A binder for this site has to cover exposed hydrophobic side chains while accommodating the charged residues scattered around them, on a surface made of both helices and loops. The target is a tetracycline repressor-like C-terminal domain-containing protein from Actinomycetes, and the binder is a 63-residue helical miniprotein. All structures and binding outcomes here are computed, not measured.

Target sequence: MAGAPRAVDGLRAFLMAPVGDPDGVAAQRGCLLANSTCELVTSDDEVRAEARRVYEETTALVAECVTRAQAEGDLPGHADPVETARALLAAQHGLMFTGRSGLGVEVLARTAQTLASQLLGEPADR

Starting binder: SDDEDDEDFFDSLENALKFLNFIFPGNPDVDSVIEEFENPSTPEELLEFLRKLTEFLKKARKN

A model of the two together, with the target as the first chain:
């Protein structure tokens, strides 16, 4: 099941996703797309504009999850959900980039856990 | 720089795919979109993929 019972656990899994598949199909696809699209994106403004729309829609979806985590009491209610979503996406982007740079799985996992603690707090003691 | 813009585009696409896999693991519609555009080689093919992804994300938000 993809969805988590609490929204903050879903956000944590989203942030940790690059650790779970450092050599998986999505990472390999990402590399192939980057090689093909770097030259295409440089020369096509419409592709760049549509990629921005994908980023905006993804940000909005994550922001809805942040809002739910705030309503459930797991994240501070005063934080801006959109700014929080942008921080989470930037952190995930950094983890994917770091994973591609050949740093080992252990470094990636510790980095991801540090980012999760700073952005989402410690997992609840239960 | 233009290179940083290219990196942001690439990261946005990977984010969307990873998020969709998290929310809808094993969803045939998501898998179908990913497989259809495995190696886009023209701006038109890439643009078509991105537009389908945008529509899917909008539907996911409404559900």
């Amino acid at each position: 099941m993809a969805g988590a019972p609490r929204a903050v656990d879903g956000l944590r899994a989203f942030l940790m996703a690059p650790v779970g598949d450092p050599d998986g199909v999505a990472a390999q696809r990402g590399c192939l797309l980057a090689n093909s699209t770097c030259e295409l994106v440089t020369s096509d403004d419409e592709v760049r504009a549509e990629a921005r729309r994908v980023y905006e829609e993804t940000t909005a979806l994550v922001a809805e999850c942040v809002t739910r985590a705030q309503a459930e009491g797991d994240l501070p209610g005063h934080a801006d959900p959109v700014e929080t979503a942008r921080a989470l996406l930037a952190a995930q982007h950094g983890l994917m980039f770091t994973g591609r740079s050949g740093l080992g799985v252990e470094v990636l996992a510790r980095t991801a856990q540090t980012l999760a603690s700073q952005l989402l707090g410690e997992p609840a003691d239960r | 720089s233009d290179d940083e813009d290219d990196e942001d585009f690439f990261d946005s696409l990977e984010n969307a795919l990873k998020f969709l896999n998290f929310i809808f693991p094993g969803n045939p519609d998501v898998d179908s979109v990913i497989e259809e555009f495995e190696n886009p080689s023209t701006p038109e093919e890439l643009l078509e993929f991105l537009r389908k992804l945008t529509e899917f994300l909008k539907k996911a938000r409404k559900n």

Each mutant is built on the current lead, initially the starting binder. Edited residues belong to the binder, and their contact partners to the target.

## Mutant 1

Glu14Met and Asn15His alter helix 1, and Leu50Asn helix 3, of a binder with no reliable docking position. Given these edits, the mutant is expected to bind less well than the current lead. It too lacks a defined position, so contacts cannot explain why.

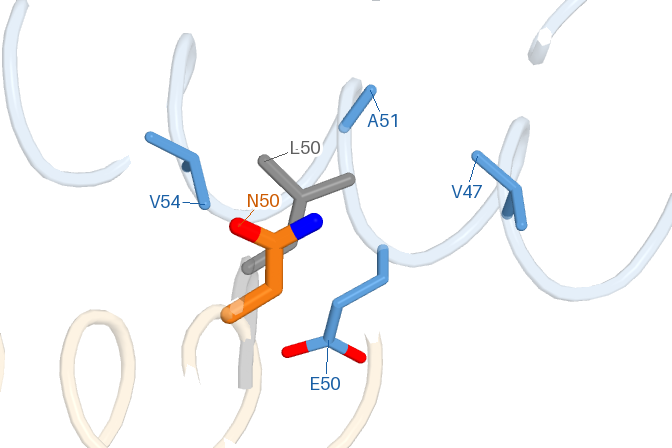
Leu50Asn, with the old side chain gray, the new one orange, and target Val47, Glu50, Ala51 and Val54 blue. Each close-up shows one of several predicted models, with close polar atoms joined by dashes; a bond that most other predictions lack is treated as absent in the text.

## Mutant 2

Ile23Pro in helix 1 accompanies Leu53Tyr and Lys58Val in helix 3, again with no dependable starting contacts. The modeled complex is about as stable as before, and its arrangement stays uncertain.

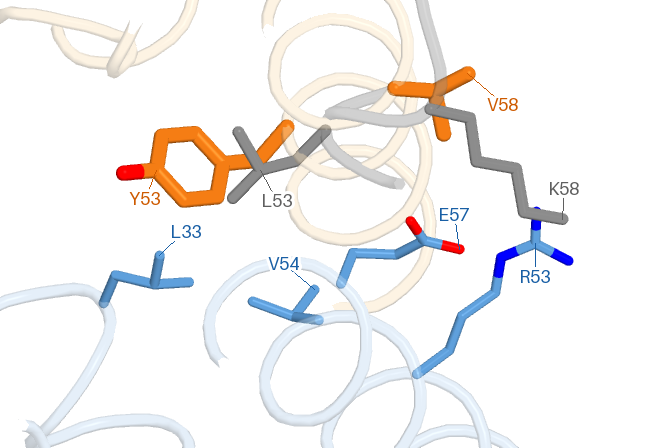
Leu53Tyr and Lys58Val with target Arg53, Val54 and Glu57.

## Mutant 3

Phe10Leu changes helix 1, while Pro40Leu and Ser41Glu change the loop before helix 3. Engagement likely intensifies, and this mutant becomes the current lead. The binder now docks, with Leu10 against Cys38, Glu41 grazing Thr37 and Leu40 lacking a steady partner. A smaller side chain at 10 or a freer loop may help it settle.

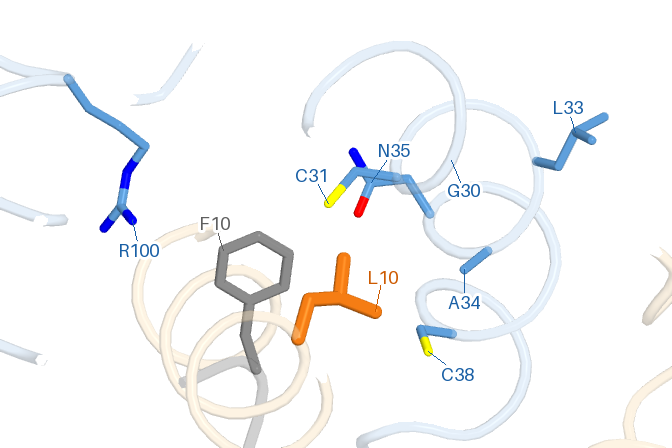
Phe10Leu with target Leu33, Ala34 and Cys38.

## Mutant 4

Leu53Asn and Leu57Met replace helix 3 leucines that rest on Val54, with Leu57 also touching Glu57. In silico, they should lower affinity sharply. Docking becomes unreliable, plausibly because polar asparagine is a poor cover for valine, though methionine may contribute.

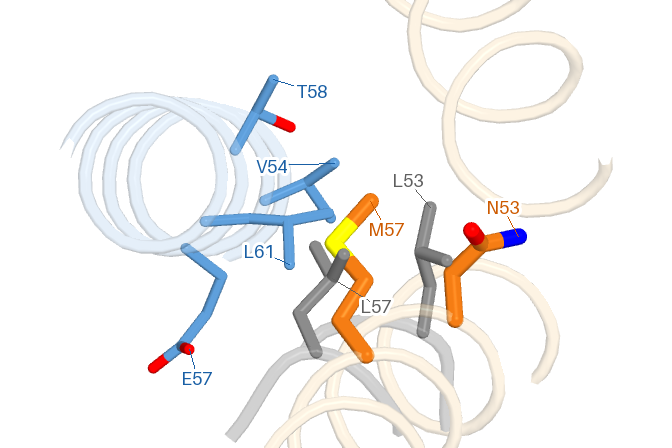
Leu53Asn and Leu57Met with target Val54, Glu57 and Leu61.

## Mutant 5

Ser12Val changes a helix 1 residue without a steady partner. In helix 3, Arg51Tyr removes a salt bridge to Glu46, and Thr54Ile a hydrogen bond to Glu50. The mutant is expected to roughly equal the current lead. Val12 meets Val54 and Tyr55, Tyr51 hydrogen-bonds to Glu46, and Ile54 lies against Glu50, Arg53 and Val54. Added packing may offset the lost polar interactions.

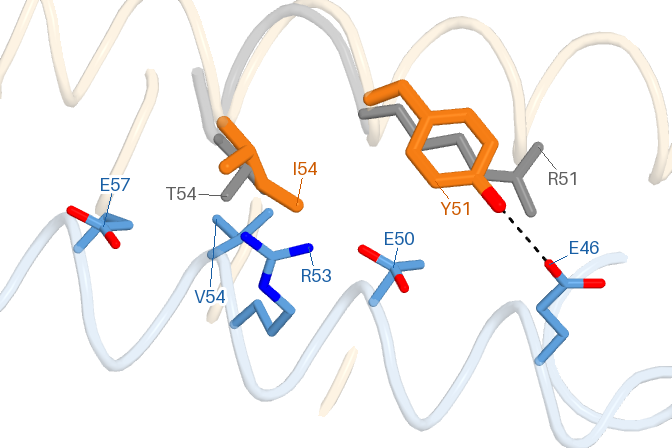
Arg51Tyr and Thr54Ile with target Glu46, Glu50 and Arg53.

## Mutant 6

Asp11Glu, Ser12Ile and Asn15Gly all fall in helix 1, where Asp11 pairs with Arg100 and Asn15 hydrogen-bonds to Gln92. When they are modeled, stability is essentially unaffected. Glu11 keeps the salt bridge and adds His93, and Ile12 reaches Tyr55, perhaps compensating for the bond that glycine loses.

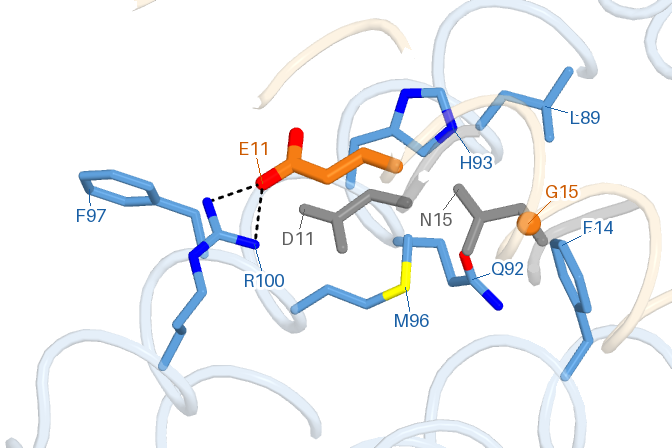
Asp11Glu and Asn15Gly with target Gln92, His93, Met96 and Arg100.

## Mutant 7

Ser12Arg enlarges the unpartnered serine, and Lys58Ala trims a helix 3 lysine lying against Glu57. Engagement likely fades. Arg12 contacts Tyr55 and His93, while Ala58 hardly reaches Glu57. Partly burying arginine, or removing positive charge beside a glutamate, could be the cost.

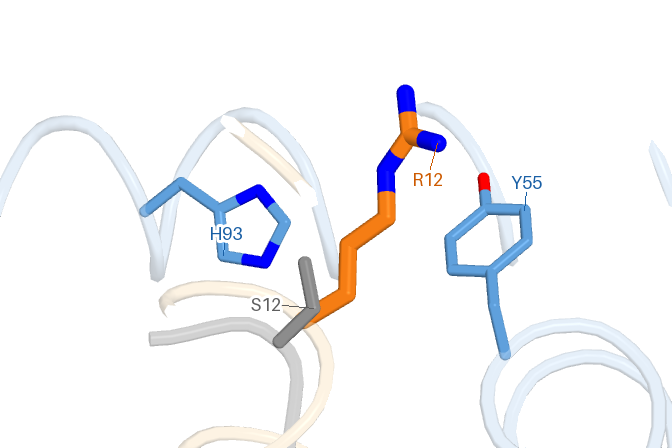
Ser12Arg with target Tyr55 and His93.

## Mutant 8

Asp11Leu replaces the partner of target Arg100, Leu46Ile a helix 3 residue skimming Val41, and Thr54Tyr the hydrogen-bond donor to Glu50. Computed affinity drops. Leu11 touches Met96 and Arg100 without pairing charges, Ile46 brushes Val47, and Tyr54 lies on Arg53 and Glu57. The missing salt bridge is a plausible cause.

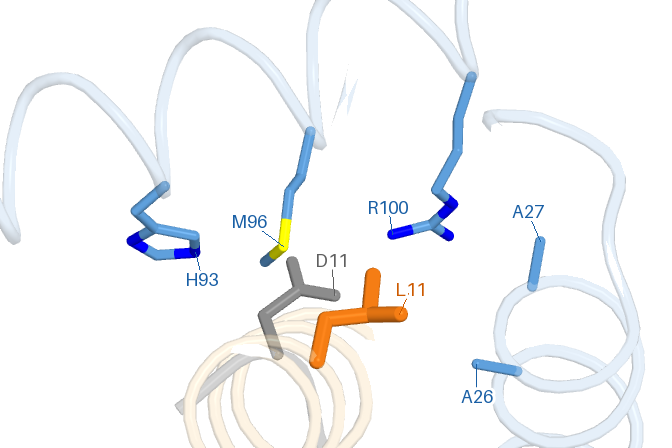
Asp11Leu with target His93, Met96 and Arg100.

## Mutant 9

Asp8Ser changes a helix 1 residue with no lasting contact, Thr42Leu a loop residue grazing Thr37, and Thr54Ala the threonine bonded to Glu50. The mutant is expected to fall far short of the current lead. It no longer docks reliably. Losing the hydrogen bond seems an incomplete explanation, since mutant 5 tolerates that.

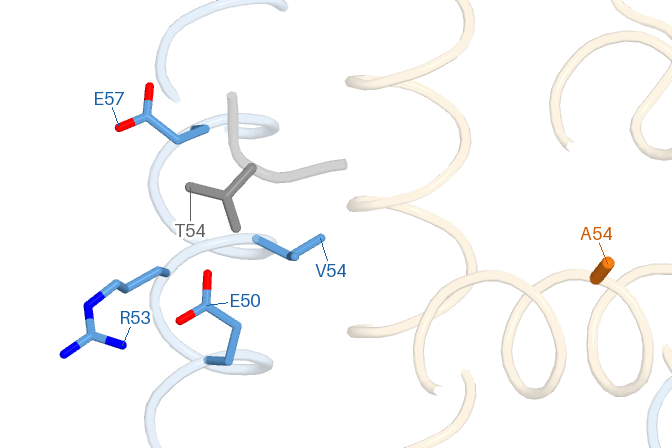
Thr54Ala, overlaid on the earlier pose, with target Glu50, Arg53 and Val54.

## Mutant 10

Leu10Tyr and Glu41Val alter residues beside Cys38 and Thr37, respectively, and Arg61Phe replaces a helix 3 arginine bridging Glu57 and Glu64. The modeled complex is destabilized. Tyr10 gains a hydrogen bond to Thr37, Val41 stays peripheral, and Phe61 keeps the packing on Ala60, Leu61 and Glu64. The lost salt bridges may outweigh the gain.

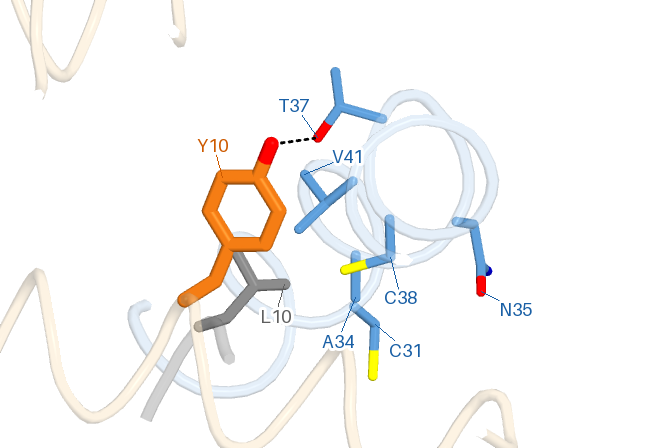
Leu10Tyr with target Thr37 and Cys38.

## Mutant 11

Glu7Lys reverses a helix 1 charge paired with Arg100. In helix 3, Leu47Phe enlarges a residue on Glu46 and Val47, and Leu57Ala shrinks one on Val54 and Glu57. Engagement likely weakens. No dependable arrangement emerges, so charge repulsion and poorer packing are only possible causes.

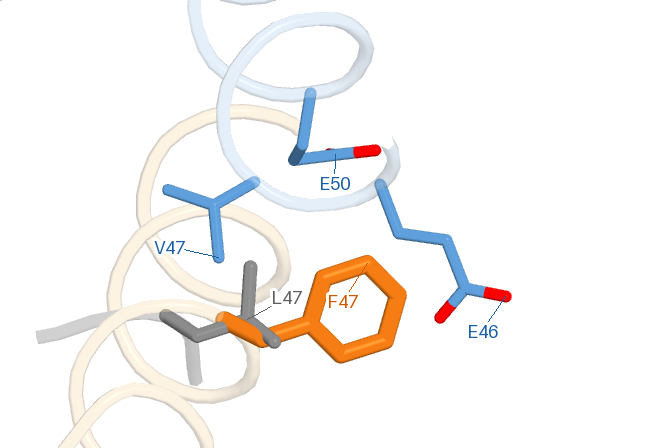
Leu47Phe with target Glu46, Val47 and Glu50.

## Mutant 12

In helix 1, Glu14Asn removes a negative charge near Asp21, and Lys18Ala a positive one at the fringe of Ala17 and Asp21. In silico, affinity should change little. Asn14 settles against Ala26 and Met96, and Ala18 skims Phe14 and Gln92. Binder Asp11 gains a hydrogen bond to His93 while Asn15 loses its bond to Gln92, so the effects may cancel.

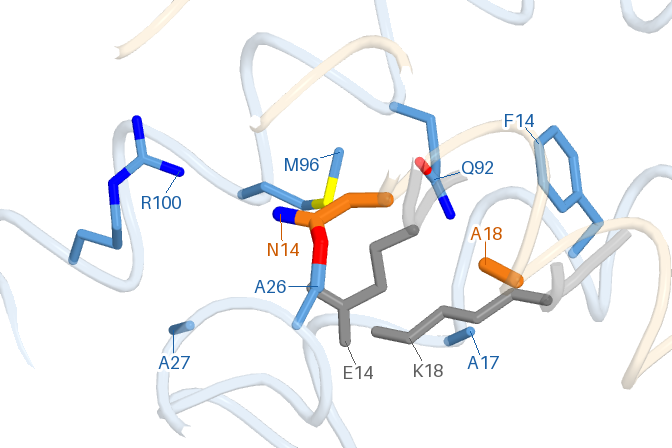
Glu14Asn and Lys18Ala with target Phe14, Ala26, Gln92 and Met96.

## Mutant 13

Glu14Gln neutralizes the same glutamate near Asp21, and Ile23Glu replaces a helix 1 contact with Leu61. The mutant is expected to surpass the current lead in binding, and replaces it. Gln14 rests on Met96, and Glu23 just reaches Cys65 and Arg68. Better charge matching may explain this, although mutant 12 also neutralizes position 14 without a net gain.

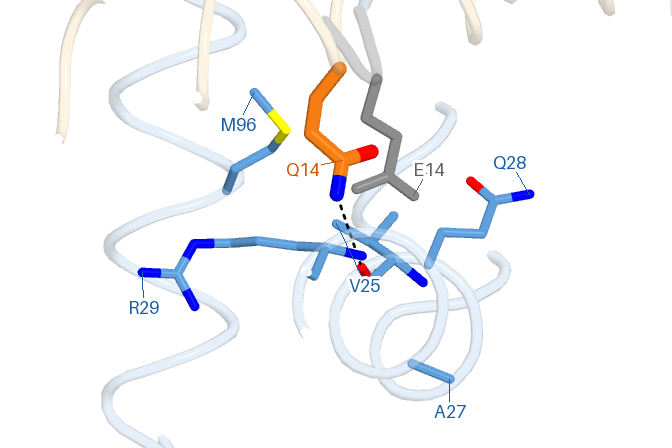
Glu14Gln with target Val25, Arg29 and Met96.

## Mutant 14

Phe9Leu shrinks a helix 1 residue packed against Val41, Val47 and Ala51. Ala16Leu, in the same helix, enlarges one skimming Val54 and Thr58, and Leu40Ala trims a loop residue grazing Leu33. The modeled complex is greatly stabilized, making this the current lead.

The binder shifts: Leu9 meets Thr42, Leu16 packs against Thr58, and Ala40 forms a backbone-to-backbone hydrogen bond with Leu33. Binder Asp6 gains a bond to the backbone of target Thr42, while the salt bridges from binder Glu7 to Arg100 and Arg61 to Glu64 disappear. Redistributed bulk probably allows a closer fit, but no single edit can be credited.

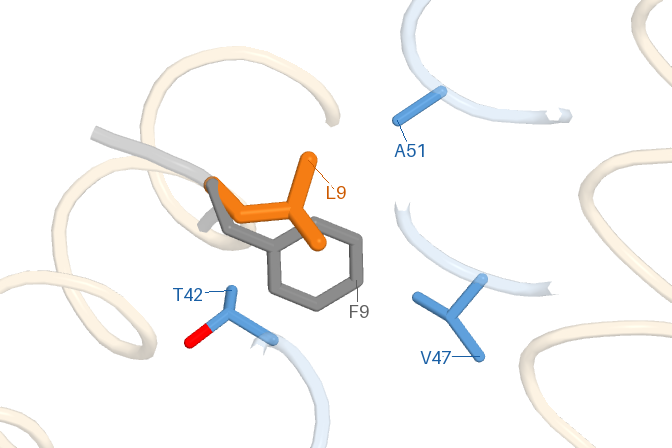
Phe9Leu, with the old binder overlaid on the new pose, and target Thr42, Val47 and Ala51.

## Mutant 15

Phe24Leu changes a loop residue without a steady partner. In helix 3, Pro43Ser replaces a ring on Cys38 and Val41, and Arg61Gly removes a salt bridge to Glu57. Engagement likely fades sharply. Leu24 touches Met1 and Ser43 hydrogen-bonds to Asp44, but Gly61 makes little contact, and binder Glu38 loses its backbone bond to Leu32. Lost contacts and a more flexible helix could both contribute.

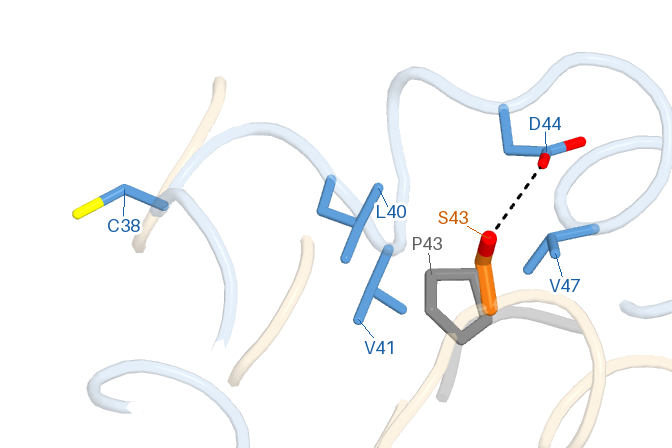
Pro43Ser with target Cys38, Val41 and Asp44.

## Mutant 16

Ser12Ile enlarges a serine now skimming His93 and Met96, Pro43Val replaces the ring on Cys38 and Val41, and Leu47Val shortens a residue on Glu46, Val47 and Glu50. In silico, affinity should hold about steady. Ile12 packs against His93 and Met96, Val43 meets Asp44, and binder Val47 no longer reaches Glu50. Gains and losses appear to balance.

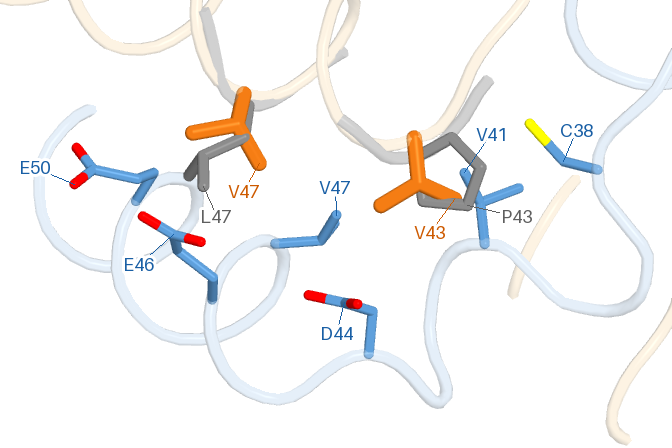
Pro43Val and Leu47Val with target Asp44, Glu46, Val47 and Glu50.

## Mutant 17

Lys18Arg changes a lysine now paired with Asp21, Phe22Met a helix 1 ring covering Ala4, Asp9, Gly10 and Ala13, and Ala40Tyr the loop residue bonded to Leu33. The mutant is expected to bind less well than the current lead. Arg18 keeps a bond to the Ala17 backbone but loses the salt bridge, Met22 covers only Ala13, and Tyr40 contacts Asn35 and Cys38 instead. Any of these losses could be responsible.

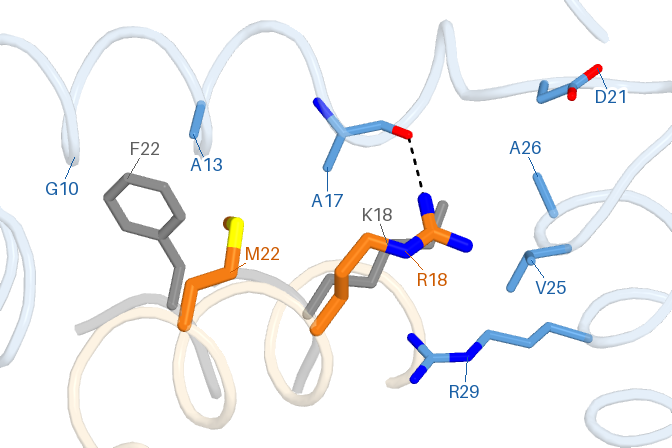
Lys18Arg and Phe22Met with target Gly10, Ala13, Ala17 and Asp21.

## What the target wants

Mutant 14 is the best design overall, with a confidently modeled interface and far better predicted binding than the start. It carries Phe9Leu, Phe10Leu, Glu14Gln, Ala16Leu, Ile23Glu, Pro40Ala and Ser41Glu.

Final binder: SDDEDDEDLLDSLQNLLKFLNFEFPGNPDVDSVIEEFENAETPEELLEFLRKLTEFLKKARKN

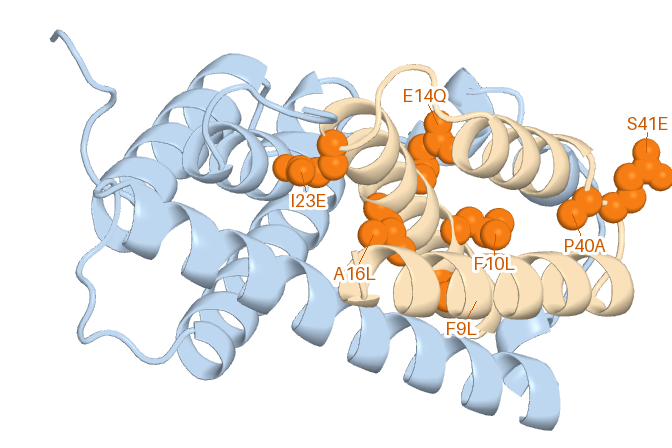
The final complex, with the target pale blue, the binder pale orange, and side chains that differ from the start as orange spheres.

Because the edits come in groups, preferences at single positions are inferences. On binder helix 1, the predictions favor leucines at 9, 10 and 16, neutral glutamine at 14 and a broad aromatic ring at 22. Charges complement the target, with Asp8 meeting Arg100, Lys18 meeting Asp21 and Glu23 meeting Arg68, while binder Asp6 and Asp11 hydrogen-bond to target backbone. A small residue at 40 appears to suit the backbone pairing of binder residues 38 and 40 with target Leu32 and Leu33.

On helix 3, the predictions favor proline at 43, leucines at 53 and 57 over target Val54, and arginine at 61 beside target Glu57. They disfavor combinations that make this hydrophobic face polar, cut its side chains back to alanine or glycine, or strip the charge from binder position 11 or 61. Extra hydrophobic contact at binder position 12 appears tolerated, but brings no clear predicted gain.